# Designing a minibinder for a Knr4/Smi1-like protein

The target is a Knr4/Smi1-like domain-containing protein from Streptosporangiaceae.

Target sequence: MSTPSHDWLDLLRTGSEKILERAYQDNPEDRKYEDRDPQRLGSTGAGEQEIAQAEERLGITLPPSYRLYLQVANGWDIVGYGAGHLASTTAIGWLRDVDPGLTEAWPPGPPVPDEEYFIYGEEQDCCLHLRTEYIPDTLWIGEHDDGVFLLNPHIKTAEGEWEAWFMAPWMPGASRFRSFWDLMQDQYRGS

Starting binder sequence: MTEEEKRKAYFEELLPIAKKKYKSGKLKNRVQVEVFIFAELYLKGFKGLKEFHKENKDEILKIFE

A model of the two together, with the target as the first chain:
């Protein structure tokens, strides 16, 4: 069930416009961003058949906020600061298949009990509150700088949202959010 | 010493350790090398690691030459 309060086009376009404005102010010679008009960023939304084909290929049903995003935009070119993007339905895949070297970089750690794992927000520790055993079976959906955007089907809300991650070696570890919507709000926060 | 100077000094101690671990096969690729270095910095309590990574990425890459 999608959340009717999620206005994906507003978030994506407004957030990308702020990033482009900052990039231009910092480096006026980067006027190449004029060709990356926020109204023209990303692909047309995915049709039901494109989403169903991805779900069949992956063997799962995609979480509601991510599915709603795909219906609005099948890929998006500007996420966070720098050269980040969200992949199309044909490019997303399990991390163990997309980047097995990344899954091998994160060996099993000590067990992380629920009372530590389910801390979200400012008190979350990106390294010590990370269950590295989940990493290979996360869904890769894009990248930003030297990090990756992942959806974690091991942890779901009652509404069917998958935990959403931004993971990078320099953190080191992952910032974890209860849904893809929450992750993307974080990516465009500030300005 | 400032916190930034302590961080740089510790990073410079970690580089030959990471290189040795890489050459021996204990660390298998660039990502594992970076995770080792930054986990050590993080556990010592150093901050500003995103910017520090950008500033020192070339020095880390020399491990693989």
């Amino acid at each position: 069930m999608s959340t009717p309060s999620h206005d994906w086009l507003d978030l994506l376009r407004t957030g990308s416009e702020k990033i482009l404005e900052r990039a231009y102010q910092d480096n006026p010679e980067d006027r190449k961003y004029e060709d990356r008009d926020p109204q023209r960023l990303g692909s047309t939304g995915a049709g039901e058949q494109e989403i169903a084909q991805a779900e069949e290929r992956l063997g799962i049903t995609l979480p509601p906020s991510y599915r709603l995003y795909l219906q609005v935009a099948n890929g998006w070119d500007i996420v966070g600061y720098g050269a980040g993007h969200l992949a199309s339905t044909t490019a997303i895949g399990w991390l163990r298949d997309v980047d097995p070297g990344l899954t091998e970089a994160w060996p099993p750690g000590p067990p992380v009990p629920d009372e530590e794992y389910f801390i979200y927000g400012e008190e979350q520790d990106c390294c010590l509150h990370l269950r590295t055993e989940y990493i290979p079976d996360t869904l890769w959906i894009g990248e930003h700088d030297d990090g990756v955007f992942l959806l974690n089907p091991h942890i779901k809300t009652a509404e069917g949202e998958w935990e959403a991650w931004f993971m990078a070696p320099w953190m080191p570890g992952a910032s974890r959010f209860r849904s893809f919507w929450d992750l993307m709000q974080d990516q465009y926060r500030g300005s | 010493m400032t916190e930034e100077e302590k961080r740089k000094a510790y990073f410079e101690e970690l580089l030959p350790i990471a290189k040795k671990k890489y050459k021996s096969g204990k660390l298998k690729n660039r990502v594992q090398v970076e995770v080792f270095i930054f986990a050590e910095l993080y556990l010592k309590g150093f901050k500003g690691l995103k910017e520090f990574h950008k500033e020192n990425k070339d020095e880390i890459l020399k491990i693989f030459e």

Every structure and every verdict on binding here comes from computation, not from experiment.

## Helices 2 and 3 of the binder

Problem: Round 1 makes Glu34Pro + Lys57Ser in the binder. Glu34, in helix 2, grazes target Pro169, while Lys57, in helix 3, forms a salt bridge with target Asp146. What happens?

Solution: The pair is predicted to impair binding, and the starting sequence remains the working design. No reliable pose emerges. Proline may disrupt the helix and serine cannot form a salt bridge, so either could be responsible.

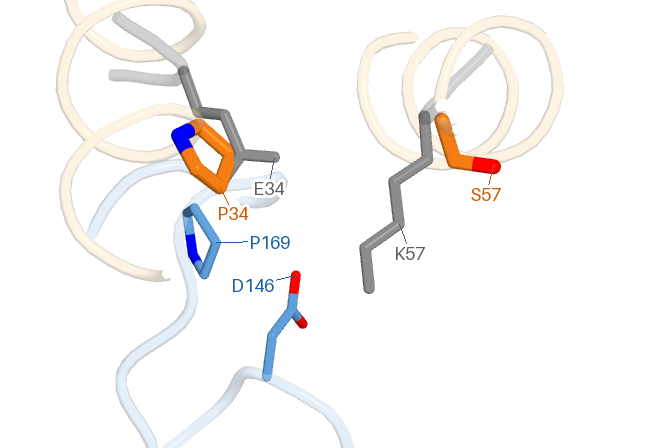
Glu34Pro + Lys57Ser near target Asp146 and Pro169, with old side chains gray, new ones orange and target residues blue. Throughout, dashed lines are the polar contacts of just the one model drawn; the discussion ignores those that don't recur across predictions.

Problem: Round 2 tries Ala39Met + Leu43Ala in helix 2. Ala39 just reaches target Pro172, and Leu43 has no lasting contact. How does this fare?

Solution: The variant is a better predicted binder and becomes the working design. Met39 packs against target Cys127 and Pro172, while Ala43 stays clear. Elsewhere, binder Arg30 gains a salt bridge to target Asp145. Methionine plausibly fills nonpolar space that alanine left empty, though its share of the gain is not isolated.

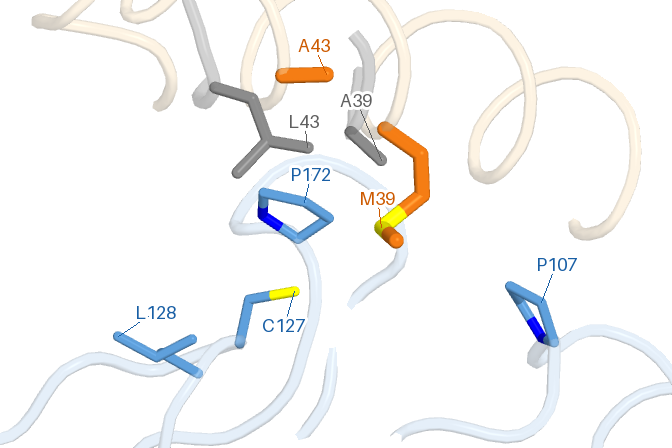
Ala39Met + Leu43Ala with target Pro107, Cys127, Leu128 and Pro172.

## Around target Trp170 and Pro172

Problem: Binder Arg30 pairs with target Asp145 and Asp146, and binder Phe38 lies against target Trp170 and Pro172. What does Arg30His + Phe38Trp do in round 3?

Solution: It is expected to hurt badly and is dropped. The binder shifts, His30 makes no stable contact, and Trp38 meets target Pro169 and Trp170 but misses Pro172. The larger ring may fit poorly, although the salt bridges disappear at the same time.

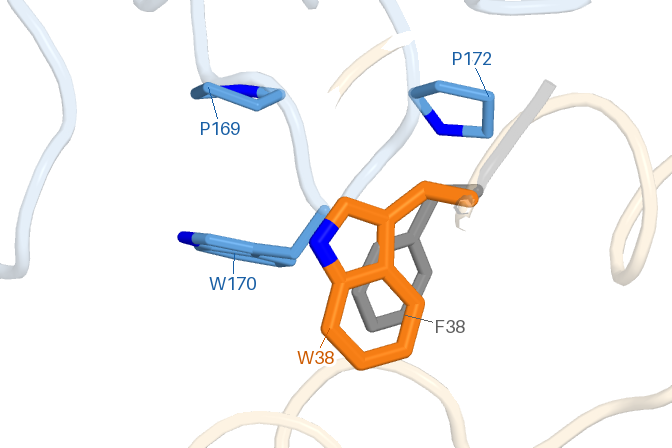
Phe38Trp beside target Pro169, Trp170 and Pro172.

Problem: Round 4 makes Phe38Glu alone, replacing the ring that rests on target Trp170 and Pro172. What is the effect?

Solution: Glutamate is predicted to impair binding severely, so Phe38 stays. The complex has no dependable pose. The likely cause is the exchange of aromatic packing for a charge on a nonpolar patch.

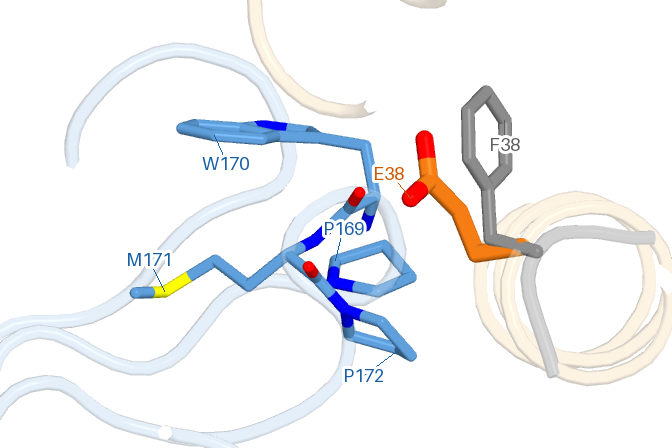
Phe38Glu, laid onto the earlier pose, with target Pro169, Trp170, Met171 and Pro172.

Problem: Round 5 tests Arg30Asn + Tyr42Val. Arg30 bridges to target Asp145 and Asp146; Tyr42 hydrogen-bonds to target Asp125 and packs against it, Cys127 and Pro172. Better or poorer?

Solution: This is a much poorer predicted binder, and it is set aside. Asn30 holds no contact, and Val42 only brushes target Met171 and Pro172. Valine lacks tyrosine's reach and hydroxyl, which probably accounts for part of the loss.

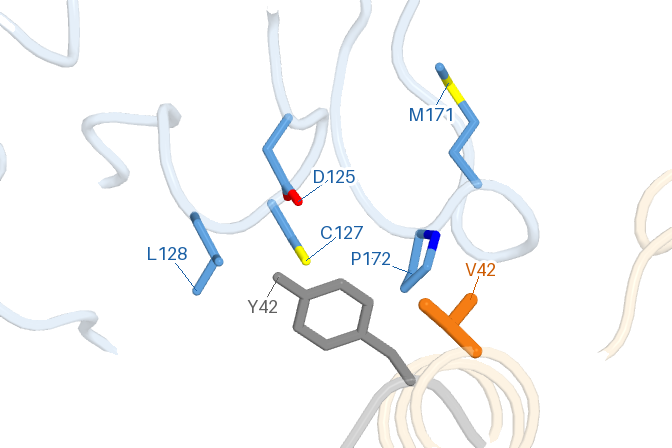
Tyr42Val among target Asp125, Cys127, Leu128, Met171 and Pro172.

## Between target Ala105 and Pro169

Problem: Binder Val35 sits against target Ala105, Trp106 and Pro169. Binder His53, in helix 3, hydrogen-bonds to target Asp146 and touches Trp170. How does round 6, Val35Trp + His53Ile, turn out?

Solution: The mutations are expected to hurt greatly and are not kept. The model finds no convincing pose. Tryptophan may overfill valine's space, and isoleucine cannot supply histidine's hydrogen bond.

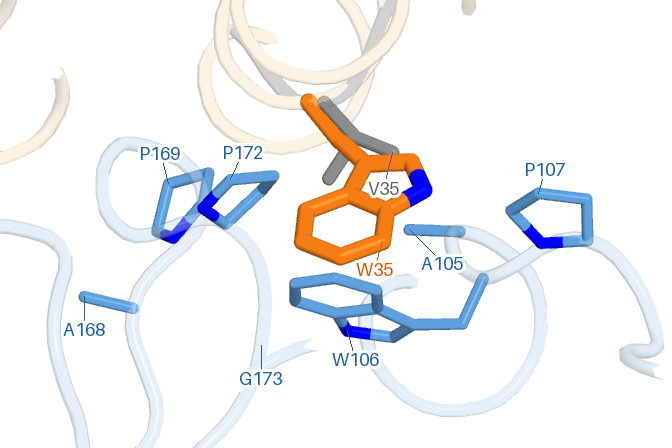
Val35Trp, laid onto the earlier pose, near target Ala105, Trp106, Pro107, Pro169 and Pro172.

Problem: Round 7 makes Asn29Gly + Val35Pro. Asn29, in a binder loop, skims target Gly101, and Val35 contacts target Ala105, Trp106 and Pro169. What follows?

Solution: The pair is predicted to impair binding sharply, leaving the working design as it was. Gly29 has no lasting contact, and Pro35 keeps target Ala105 and Pro169 but loses Trp106. Proline may distort helix 2, and glycine may loosen the preceding loop.

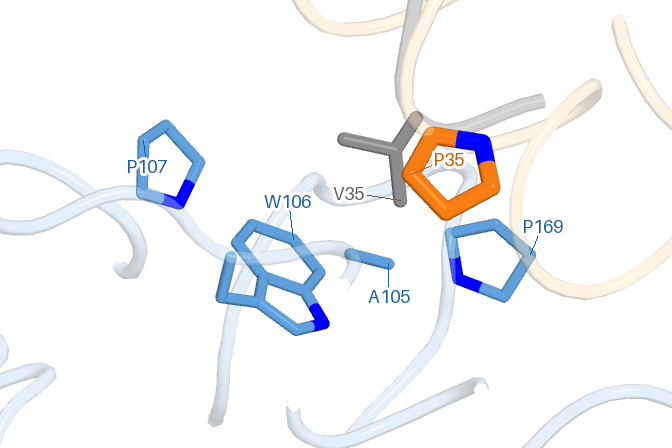
Val35Pro with target Ala105, Trp106, Pro107 and Pro169.

Problem: Binder Glu34 now packs on target Pro169, close to the like charge of Asp146, and binder Lys57 pairs with target Asp145. What comes of Glu34Ile + Lys57Ala in round 8?

Solution: A far poorer predicted binder results, and it is discarded. Ile34 touches target Pro169 and Trp170, but Ala57 reaches nothing, and binder Arg30 loses its bridge to target Asp145. The lost charge pairing may outweigh the added packing, though neither mutation is tested alone.

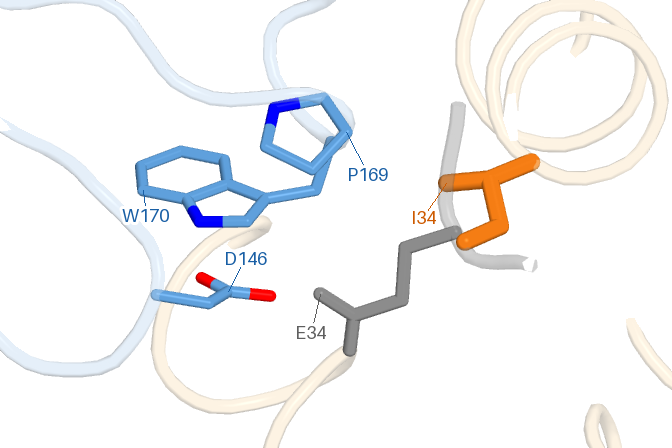
Glu34Ile near target Asp146, Pro169 and Trp170.

## Along binder helix 2

Problem: Round 9 tries Met39Phe, where methionine packs against target Cys127 and Pro172. How does the ring compare?

Solution: It is expected to hurt, so Met39 is retained. Phe39 touches the same two residues, but binder Val31 loses target Leu102 and binder Val35 loses target Ala105. A rigid ring may nudge the helix where flexible methionine adapts.

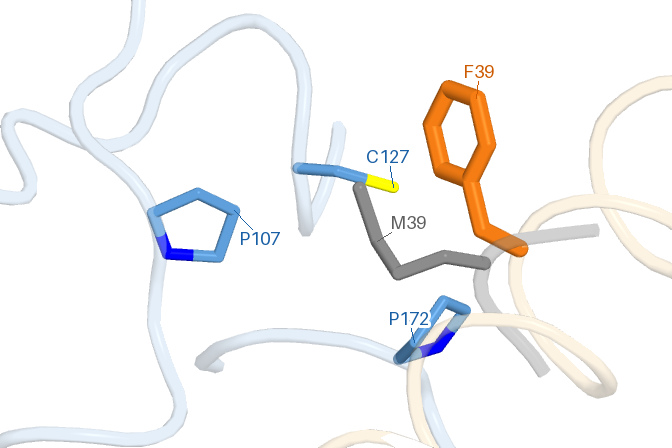
Met39Phe beside target Pro107, Cys127 and Pro172.

Problem: Round 10 combines Gln32Tyr + His53Ser. Gln32 rests on target Ala105, while His53 hydrogen-bonds to target Asp146 and packs on Trp170. What is the result?

Solution: The combination is predicted to impair binding heavily and is rejected. No pose is modelled with confidence. Tyrosine could crowd the target's helix, and serine is probably too short to replace histidine's contacts.

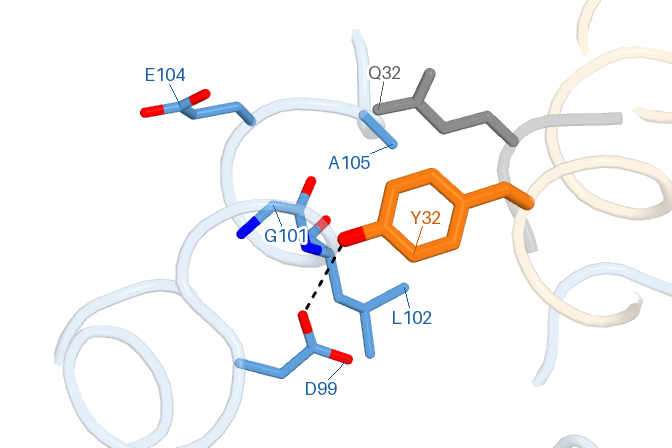
Gln32Tyr with target Asp99, Gly101, Leu102, Glu104 and Ala105.

Problem: Round 11 makes Gln32Glu alone, again at the contact with target Ala105. What does the charge do?

Solution: Gln32Glu is predicted to improve binding and joins the working design. Glu32 still packs on target Ala105, while binder Val35 loses that contact and binder Lys50 loses target Tyr81. These changes do not explain the gain.

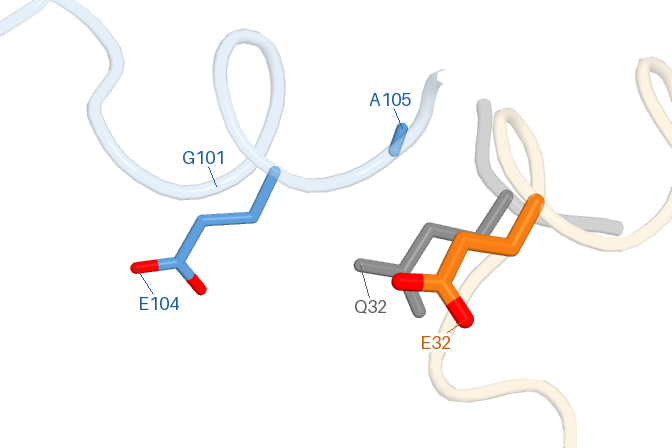
Gln32Glu near target Gly101, Glu104 and Ala105.

## The target's aspartates and the Trp170 loop

Problem: Binder Tyr42 hydrogen-bonds to target Asp125 and packs on Cys127 and Pro172. Binder Leu49, in helix 3, lightly touches target Trp170, Met171 and Pro172. How does Tyr42Arg + Leu49Glu fare in round 12?

Solution: The variant is a poorer predicted binder and goes no further. Arg42 forms a salt bridge with target Asp125 but loses the ring's packing, Glu49 holds no contact, and the binder moves. One charge pair apparently cannot replace the nonpolar contacts given up at both positions.

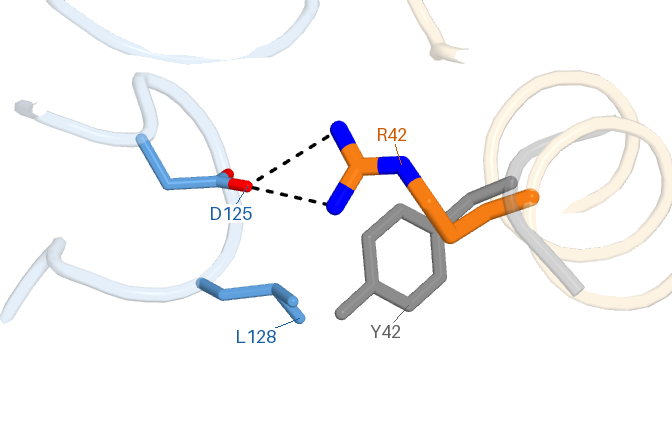
Tyr42Arg with target Asp125 and Leu128, the old binder laid onto the new pose.

Problem: Round 13 tests His53Tyr. Histidine hydrogen-bonds to target Asp146 and lies against Trp170. What changes?

Solution: Predicted binding stays about level, and His53 remains. Tyr53 keeps both contacts and adds a hydrogen bond to target Asp145. Either polar ring seems able to do the job.

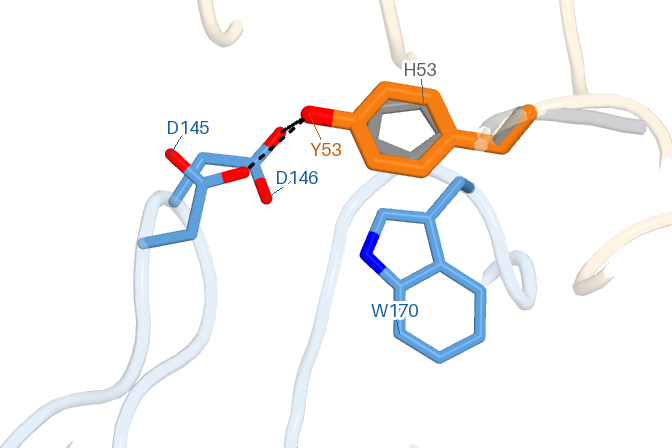
His53Tyr beside target Asp145, Asp146 and Trp170.

Problem: Round 14 makes Arg30Val + Phe38Tyr. Arg30 pairs with target Asp145 and Asp146, and Phe38 packs on target Trp170 and Pro172. What is the outcome?

Solution: The pair is expected to make little difference and is not adopted. Tyr38 keeps the packing and adds target Pro169. Val30 makes no contact, but binder Lys50 and Lys57 now pair with target Asp145 and Asp146, respectively. Arg30 thus looks replaceable, which shifts suspicion toward Phe38Trp and Tyr42Val in rounds 3 and 5.

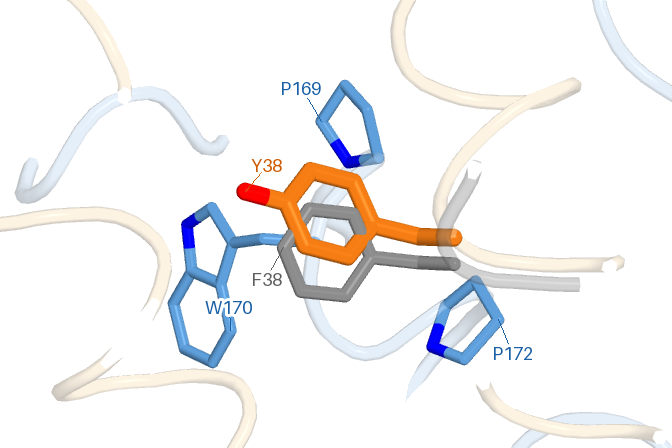
Phe38Tyr with target Pro169, Trp170 and Pro172.

## The target helix around Leu102

Problem: Binder Val31 packs on target Leu102, and binder Glu32 on target Ala105. What does Val31Ala + Glu32Ala do in round 15?

Solution: The pair is expected to help, and the working design takes both mutations. The alanines keep those contacts, binder Asn29 hydrogen-bonds to the backbone of target Gly101, and binder Val35 regains target Ala105. Binder Glu34 no longer sits near target Asp146, though binder Arg30 loses its bridge to target Asp145. Small side chains may let the two helices settle closer.

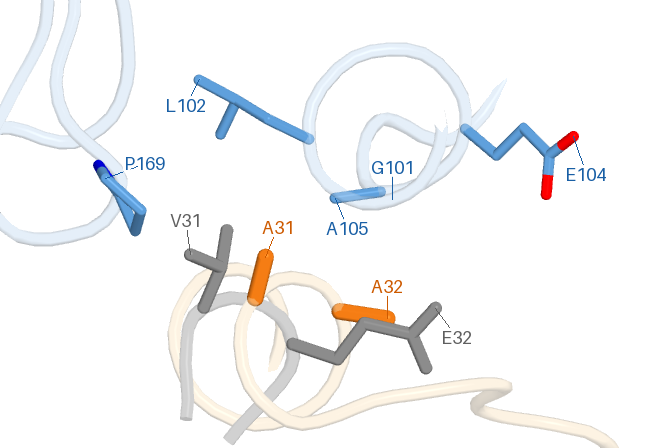
Val31Ala + Glu32Ala facing target Gly101, Leu102, Glu104, Ala105 and Pro169.

Problem: Round 16 tries Lys28Arg in the binder loop, where lysine grazes target Glu104. What is the effect?

Solution: Predicted binding is essentially unchanged, so Lys28 stays. Arginine also only grazes target Glu104, suggesting that this edge position contributes little.

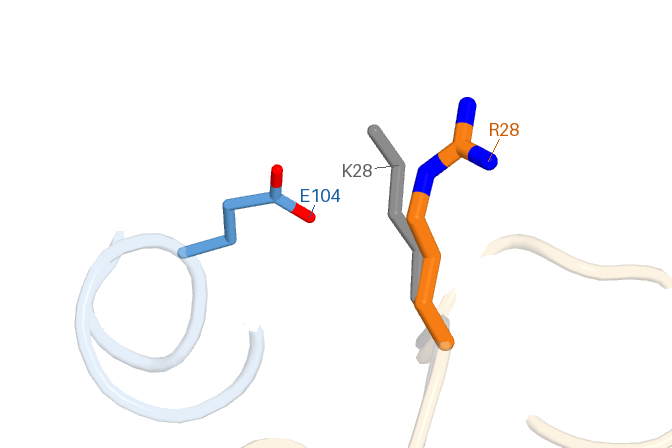
Lys28Arg near target Glu104.

## Target Pro169 and Trp170

Problem: Round 17 makes Glu34Gly + Lys50Arg. Glu34 brushes target Pro169, and Lys50, in helix 3, packs on target Trp170. How does the variant compare?

Solution: It is a much poorer predicted binder and is not carried forward. No trustworthy pose appears. Glycine may destabilize helix 2, or arginine's broader tip may fit badly beside target Trp170.

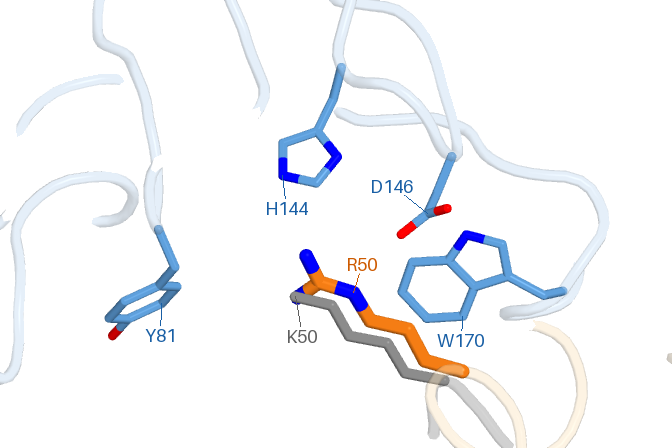
Lys50Arg, laid onto the earlier pose, with target Tyr81, His144, Asp146 and Trp170.

## What the target favors

The best design comes from round 15 and carries Val31Ala + Gln32Ala + Ala39Met + Leu43Ala relative to the start. It is a far better predicted binder, with a confidently modelled interface.

Final binder sequence: MTEEEKRKAYFEELLPIAKKKYKSGKLKNRAAVEVFIFMELYAKGFKGLKEFHKENKDEILKIFE

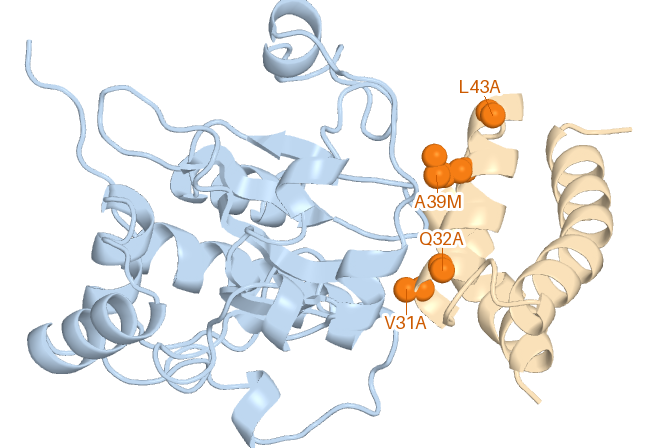
The final complex, with the target pale blue, the binder pale orange and the side chains that differ from the start as orange spheres.

The predictions favor a largely nonpolar face on binder helix 2. Val35 fits against target Ala105, Trp106 and Pro169, and Phe38, or possibly tyrosine, covers target Trp170 and Pro172. Flexible Met39 finishes against target Pro107 and Pro172. Tyr42 combines packing on target Cys126, Cys127 and Pro172 with a hydrogen bond to Asp125.

Beside the target's helix, the predictions favor alanines together at binder positions 31 and 32, with Asn29 reaching the backbone of target Gly101. On binder helix 3, they support keeping Lys50 and a polar ring at 53 against target Trp170, and Lys57 near target Asp146.

The clearest things to avoid are glutamate at binder position 38 and phenylalanine at 39, each predicted to impair binding on its own. Paired mutations also argue, less directly, against proline or glycine within helix 2, tyrosine at 32, tryptophan at 35 or 38, and losing the ring at 42 or 53.